User: The target is the bacterial tRNA threonylcarbamoyladenosine biosynthesis protein TsaE: MIFETATEQATIALGTQLARFLKPGSVVAFYGDLGTGKTTMIKGFARGLGVQETVKSPSFVIITEYQGRLPVYHIDLYRLKSTAELIEIGLEFYLHGDGVCLIEWADRAESFLPPNTIRIRLSLTPNGREISVEGLDPGLAQELKQLV

The starting design is a 69-residue minibinder: MDEREAEEFIEDALRRGEPAAEFARRFAPFAKRMRRRFRAAGASPEEYRRAHARLKEMFLEAIRRLAEQ

Backbone model:
Amino acid sequence: MIFETATEQATIALGTQLARFLKPGSVVAFYGDLGTGKTTMIKGFARGLGVQETVKSPSFVIITEYQGRLPVYHIDLYRLKSTAELIEIGLEFYLHGDGVCLIEWADRAESFLPPNTIRIRLSLTPNGREISVEGLDPGLAQELKQLV
Amino acid sequence: MDEREAEEFIEDALRRGEPAAEFARRFAPFAKRMRRRFRAAGASPEEYRRAHARLKEMFLEAIRRLAEQ
């Protein structure tokens, strides 16, 4: 399912709406080059989950935990290079948790992701961004397309 | 929450020198099942959060000890 957004605010709004479909244990994987809006869209997700704190890229911390209507684990794998590092940060414990995982640079951990992972790919276009969303229930994806 | 089951799981892994990757794959779903049973048995939201935090501590410590072998 494909969306187009012309502004940062529209990207945030899309994330906020998508957060409505997240459940305990949901995993959302974000793909795209630097500057495509992964963290911007994650701010939208966090807002939609009711997180009150300022959302920032976890970068050097790797995993930041917030509390919304569910626990929110913002995970940035940009700096990780090996499977051993993923094990040492405890990635699998978070993936089997009862909160929501929002994972930047998720290609670094592809073999760890559950089969029901929601996959979001962002790319730049001349007029904004193209955002591909996979792994949503088809009925819910149809409903969301009508609202955007 | 009764931590005994998790302690026994970790002790067995340490005794056998289980690779940390294999332990992580086995323990994380096991800990989720423990938390679900605890909630189903009537744990309050605060008790549930404490159990989650405690199992995370045990998991990460076990990973460190297994990696040192």
């Amino acid at each position: 399912m494909i969306f187009e957004t012309a502004t940062e605010q529209a990207t945030i709004a899309l994330g906020t709406q998508l957060a409505r479909f997240l459940k305990p244990g949901s995993v959302v994987a974000f793909y795209g080059d630097l500057g495509t809006g992964k963290t911007t869209m994650i701010k939208g997700f966090a807002r939609g989950l009711g997180v009150q704190e300022t959302v920032k890229s976890p970068s050097f911390v790797i995993i930041t935990e917030y509390q919304g209507r569910l626990p929110v684990y913002h995970i940035d794998l940009y700096r990780l290079k090996s499977t051993a590092e993923l094990i040492e940060i405890g990635l699998e414990f978070y993936l089997h948790g009862d909160g929501v995982c929002l994972i930047e640079w998720a290609d670094r951990a592809e073999s760890f992701l559950p089969p029901n992972t929601i996959r979001i790919r962002l790319s730049l276009t001349p007029n904004g961004r193209e955002i591909s969303v996979e792994g949503l229930d088809p009925g819910l994806a149809q409903e969301l397309k009508q609202l955007v | 929450m009764d931590e005994r089951e998790a302690e026994e799981f970790i002790e067995d892994a340490l005794r056998r020198g289980e690779p940390a990757a294999e332990f992580a794959r086995r323990f994380a779903p096991f800990a989720k099942r423990m938390r679900r049973r605890f909630r189903a048995a009537g744990a309050s939201p605060e008790e549930y959060r404490r159990a989650h935090a405690r199992l995370k501590e045990m998991f990460l410590e076990a990973i460190r000890r297994l990696a040192e072998q």

Where do they meet?

Advisor: The site centres on a helical stretch of the target that includes I87, E92, F93, Y94 and H96, with loop residues G90, G97 and D98 and strand residue E65 nearby. The binder uses its second and third helices. Its A31, H52, L55, K56 and F59 surround target F93, while its A28, P29 and K32 lie against target H96. Every structure here, and every gain, loss or tie, is a computational estimate rather than a measurement.

User: What does K56V do in the opening round?

Advisor: It is expected to hurt badly. Binder K56, on the third helix, forms a salt bridge with target E65 and rests against F93 and Y94. With valine, no reliable complex is predicted. A short side chain that branches next to the backbone may be unable to reach the two rings.

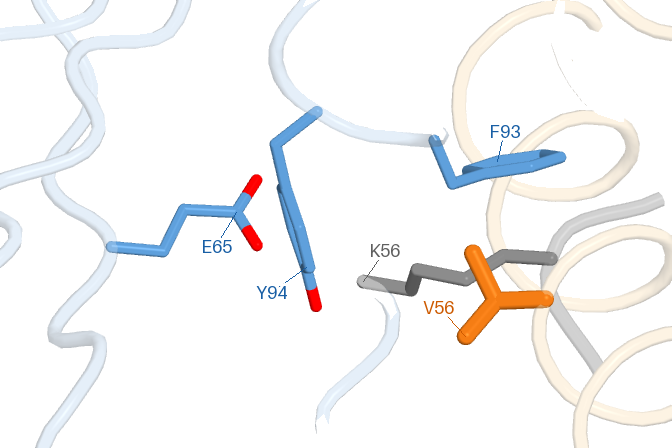
K56V beside target E65, F93 and Y94, with the old side chain gray, the new one orange and the target's residues blue. Dashes in these pictures mark polar contacts in a single prediction; the description keeps to bonds found in a majority of the models.

User: And F59Y?

Advisor: It makes about no difference in silico, so the starting design stays. On the binder's third helix, either ring lies against target G90 and F93. The added hydroxyl finds no new partner.

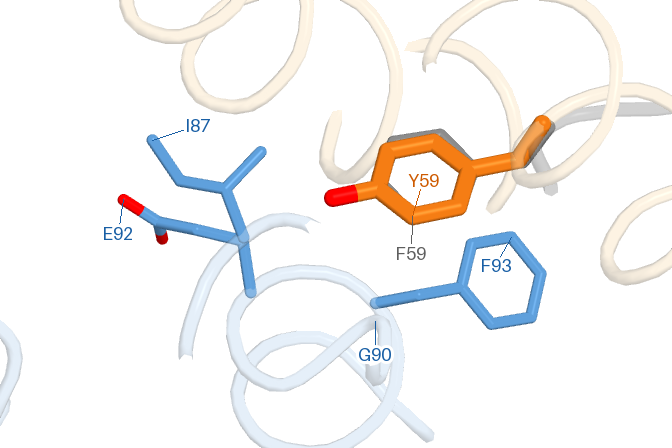
F59Y with target I87, G90, E92 and F93.

User: How does K56L fare?

Advisor: It outperforms the starting design in silico and becomes the best design so far. Leucine keeps the contact with target F93, though it gives up the E65 salt bridge and, in this model, the Y94 contact. A well-fitting nonpolar side chain beside F93 seems to be worth more than the charge pair.

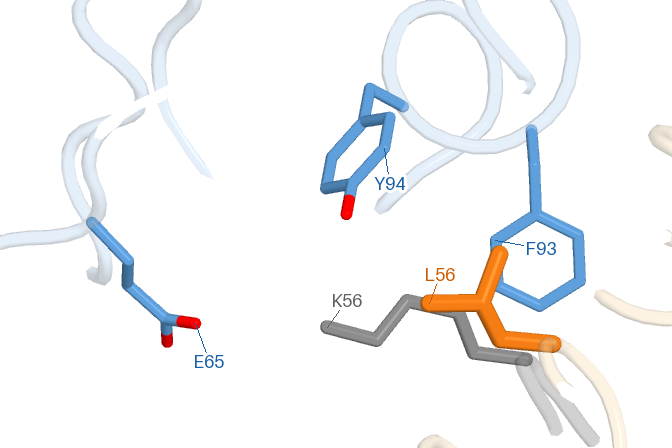
K56L with target E65, F93 and Y94.

User: What about L56E?

Advisor: This replacement is expected to hurt severely, so leucine stays. The model no longer settles on a docked arrangement. Glutamate would put a negative charge against target F93 and near the acidic E65, a likely mismatch with both.

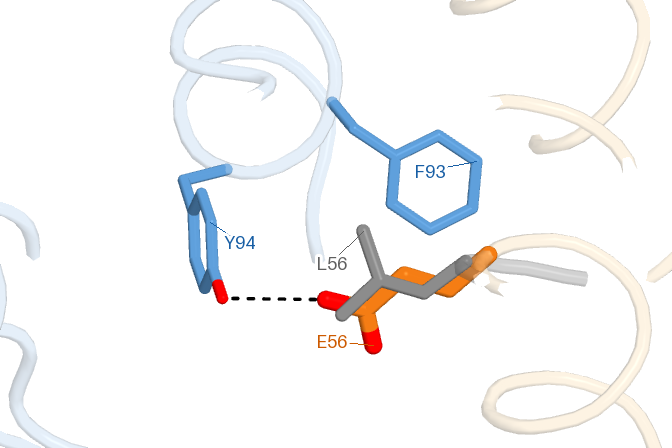
L56E with target F93 and Y94.

User: What happens with H52Y?

Advisor: It falls far short of the best design so far in silico. Binder H52, on the third helix, touches target F93, whereas the tyrosine variant has no dependable placement. The larger ring may not fit the space.

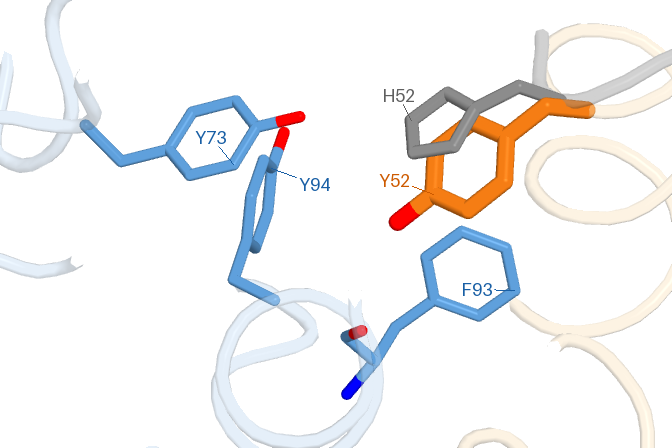
H52Y laid onto the earlier design's pose, with target Y73, F93 and Y94.

User: Does R35I change anything?

Advisor: It is expected to hurt and is not kept. In the best design so far, binder R35 reaches from the second helix to lie against target F93. Isoleucine makes no lasting contact, probably because it is too short. At target E92, binder A24 loses its contact while R25 gains a backbone hydrogen bond.

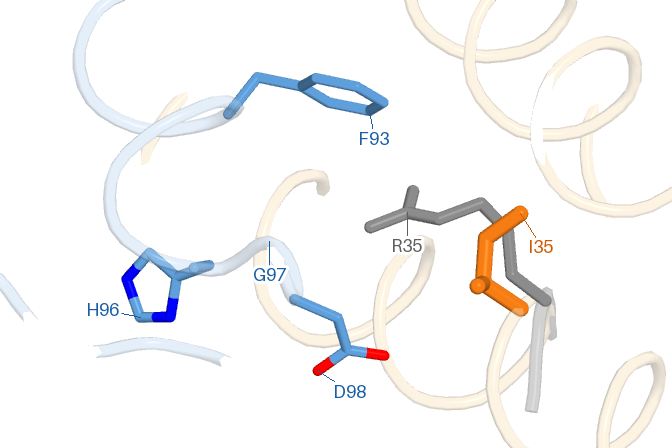
R35I with target F93, H96, G97 and D98.

User: And R35N?

Advisor: Asparagine also underperforms in silico. It loses hold of target F93, and the same exchange of binder A24 for R25 occurs at E92. A polar and a nonpolar replacement behave alike, which suggests that arginine's length matters.

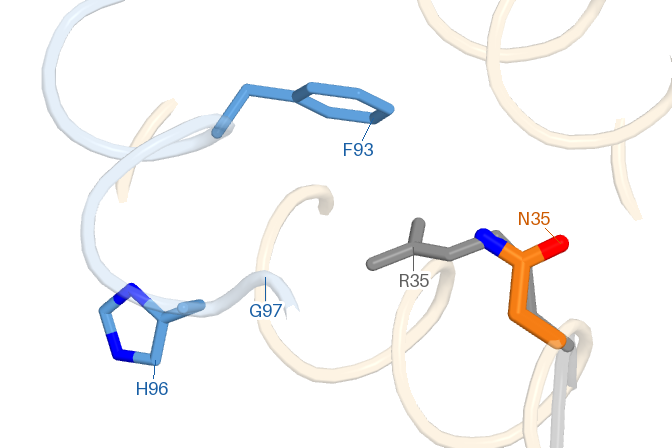
R35N with target F93, H96 and G97.

User: What does A24M do?

Advisor: It is expected to hurt a great deal. Binder A24, on the second helix, sits against target E92, and with methionine the complex cannot be placed with confidence. Alanine may allow a close approach that a long side chain obstructs.

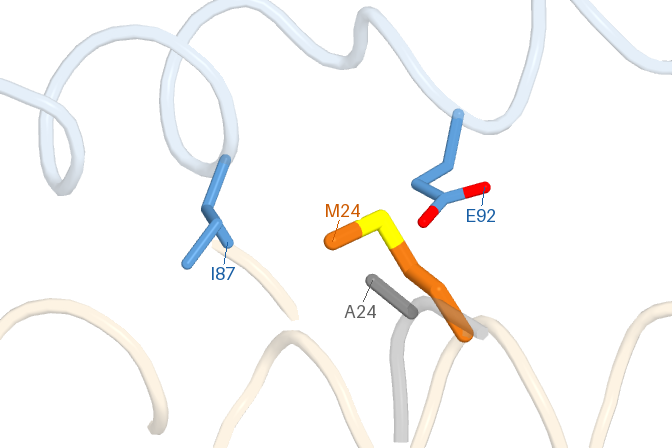
A24M laid onto the earlier design's pose, with target I87 and E92.

User: How about L60I?

Advisor: It underperforms the best design so far in silico. At this spot on the binder's third helix, both residues only graze target E88, I89 and G90, so the contacts don't explain the loss.

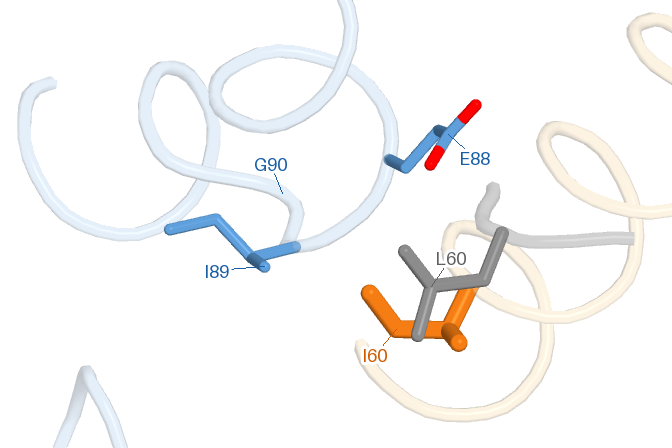
L60I with target E88, I89 and G90.

User: What comes of L55N?

Advisor: The replacement is expected to hurt heavily. Binder L55, on the third helix, is part of the nonpolar cover over target F93, and asparagine yields no credible docking. A small polar amide is probably a poor substitute against that ring.

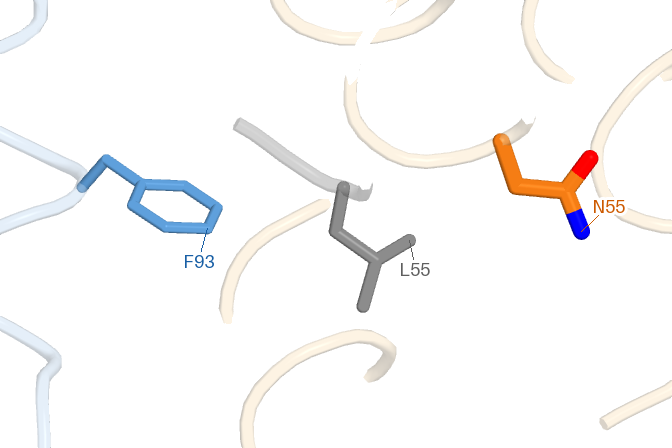
L55N laid onto the earlier design's pose, with target F93.

User: And L55E?

Advisor: Glutamate underperforms by a wide margin in silico too, again leaving the binder's placement uncertain. Burying a charge against target F93 would be costly. Both results suggest that binder position 55 needs to be hydrophobic, and leucine stays.

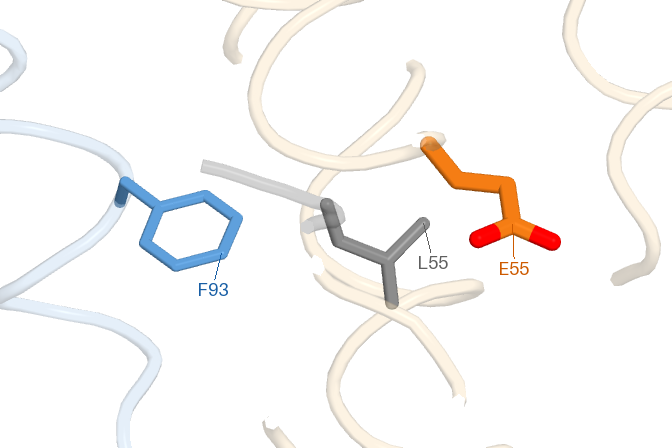
L55E laid onto the earlier design's pose, with target F93.

User: What about P29I?

Advisor: It is expected to help, and it joins K56L in the best design so far. Both proline and isoleucine touch target H96, so the partner is unchanged. Isoleucine may cover that ring better, or it may steady the binder's second helix by restoring the backbone NH that proline lacks.

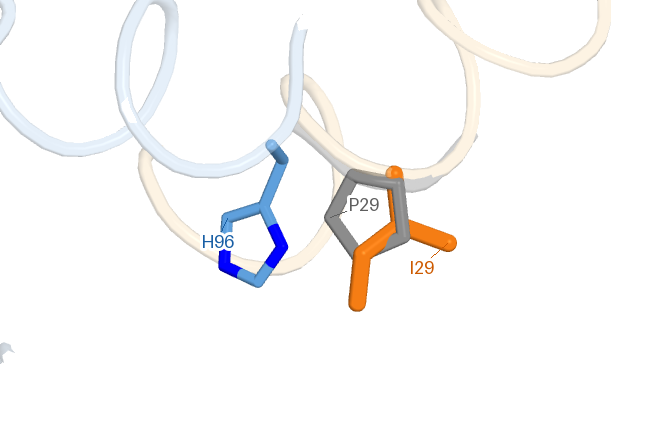
P29I with target H96.

User: How does L56M do in this round?

Advisor: It underperforms sharply in silico. Binder L56 now touches both F93 and Y94 of the target, and so does methionine. Elsewhere, binder A28 gains a contact with F93, but R36 loses a salt bridge with target D98. The longer, more flexible side chain may shift how the binder sits, though the contacts only partly explain so large a drop.

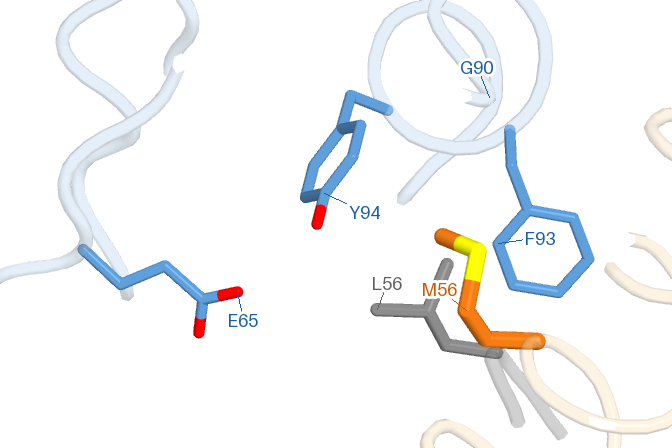
L56M with target E65, G90, F93 and Y94.

User: And L56I?

Advisor: It is expected to hurt greatly. Leucine's contacts with target F93 and Y94 give way to a complex with no trustworthy pose. Isoleucine has the same atoms as leucine but, like valine, branches next to the backbone, so shape appears to matter here as well as hydrophobicity.

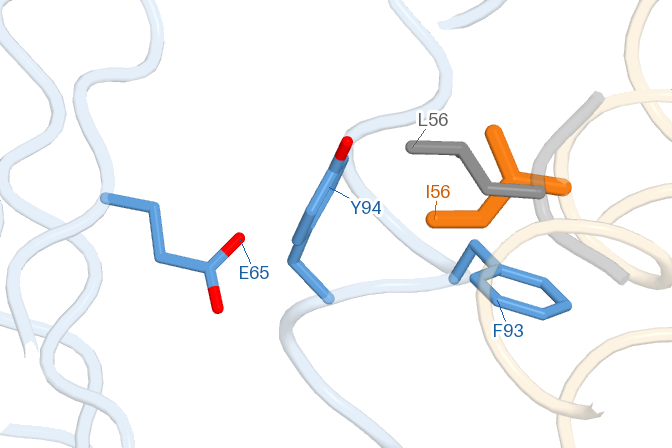
L56I with target E65, F93 and Y94.

User: What does R35L do?

Advisor: In silico, it underperforms the best design so far by a long way. Leucine fails to keep arginine's contact with target F93. Binder A24 also comes away from target E92, and I29 from H96. Every shorter side chain tried here loses F93, again pointing to reach.

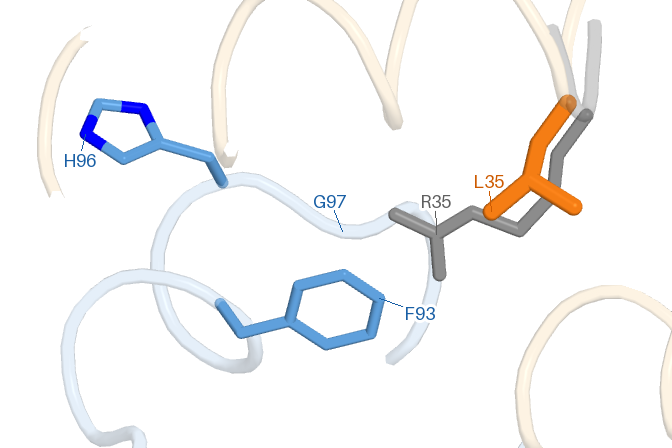
R35L with target F93, H96 and G97.

User: What happens with K32R?

Advisor: It is expected to help greatly and is carried forward with K56L and P29I. Binder K32, on the second helix, by now only brushes target H96, G97 and D98. Arginine hydrogen-bonds to the H96 backbone and lies against G97 and D98. Its broad, flat guanidinium group, rich in hydrogen-bond donors, probably suits this loop better than lysine's tip. Binder R36 also gains close contact with D98, while A31 loses its contact with F93.

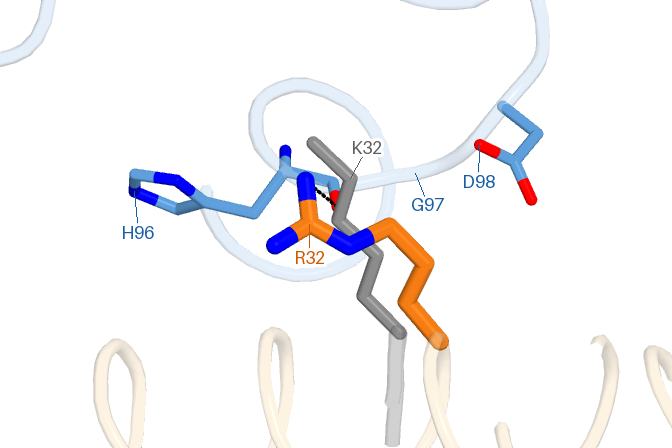
K32R with target H96, G97 and D98.

User: How about L56H?

Advisor: It underperforms markedly in silico. Histidine keeps leucine's contacts with target F93 and Y94 and adds a hydrogen bond to Y94, while binder A21 picks up target I87 and R25 picks up E92. However, binder R35 loses F93, R36 loses its packing against D98, and H52 loses a hydrogen bond to target E65. The polar ring seems to gain its bond at the expense of the wider fit.

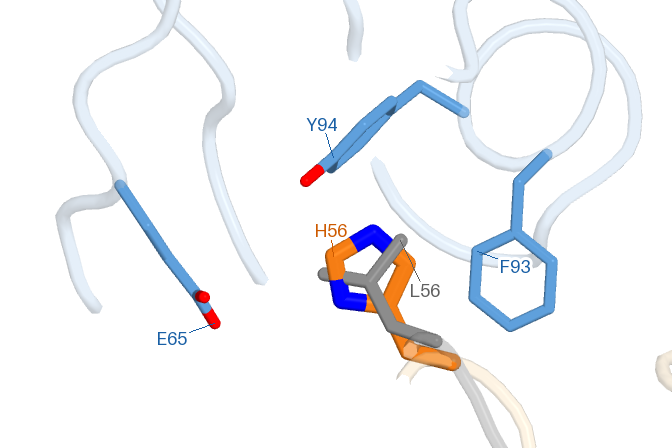
L56H with target E65, F93 and Y94.

User: And L56F?

Advisor: Phenylalanine is expected to hurt, so leucine stays. It still touches target F93 and Y94, and binder R25, A31 and R32 gain contacts with target E92, F93 and H96, respectively. But binder H52 loses both its hydrogen bond to E65 and its contact with target Y73. A ring at position 56 may crowd H52, one helical turn away.

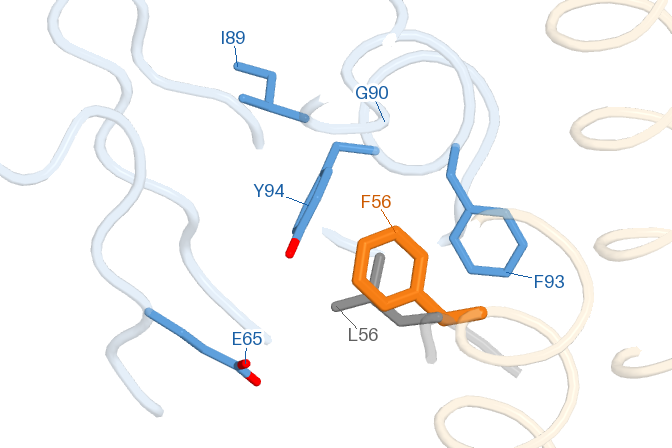
L56F with target E65, I89, G90, F93 and Y94.

User: Which design is best overall?

Advisor: The one carrying P29I, K32R and K56L, which far outperforms the starting design in silico and has a confidently predicted interface.

Its sequence is: MDEREAEEFIEDALRRGEPAAEFARRFAIFARRMRRRFRAAGASPEEYRRAHARLLEMFLEAIRRLAEQ

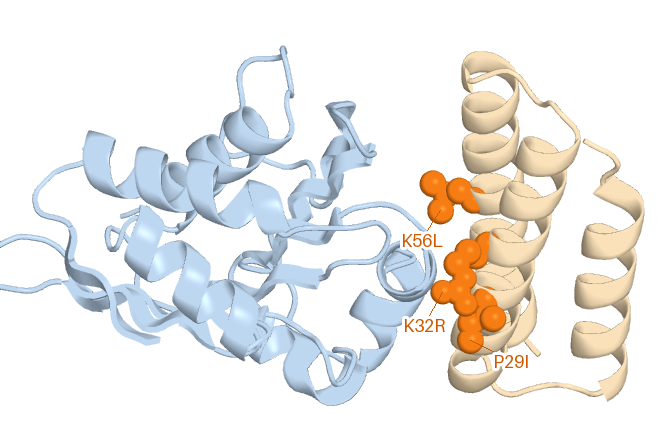
The final complex, with the target pale blue, the binder pale orange and the side chains that differ from the start as orange spheres.

User: What does this target want from a binder?

Advisor: The predictions favor a close, largely nonpolar cover over target F93, supplied by binder A28, R35, H52, L55, L56 and F59. Leucine is preferred at 55, and it is the best residue tried at 56, where it also meets target Y94. Position 59 accepts phenylalanine or tyrosine, and I63 extends the patch to target I87. Histidine suits 52, where it reaches target E65 and Y73, and 35 appears to need arginine's length.

Along the binder's second helix, the predictions favor a small alanine at 24 against target E92, isoleucine over proline at 29 against H96, and arginine at 32 to bond with the H96 backbone. Binder R36 and R39 form modelled salt bridges with target D98, though neither is tested by replacement.

The predictions argue against polar or acidic residues at 55, shorter side chains at 35, extra bulk at 24 or 52, and isoleucine at 60. At 56 they disfavor acids, rings, methionine and branching next to the backbone, so hydrophobicity alone is unlikely to be enough without the shape to fit.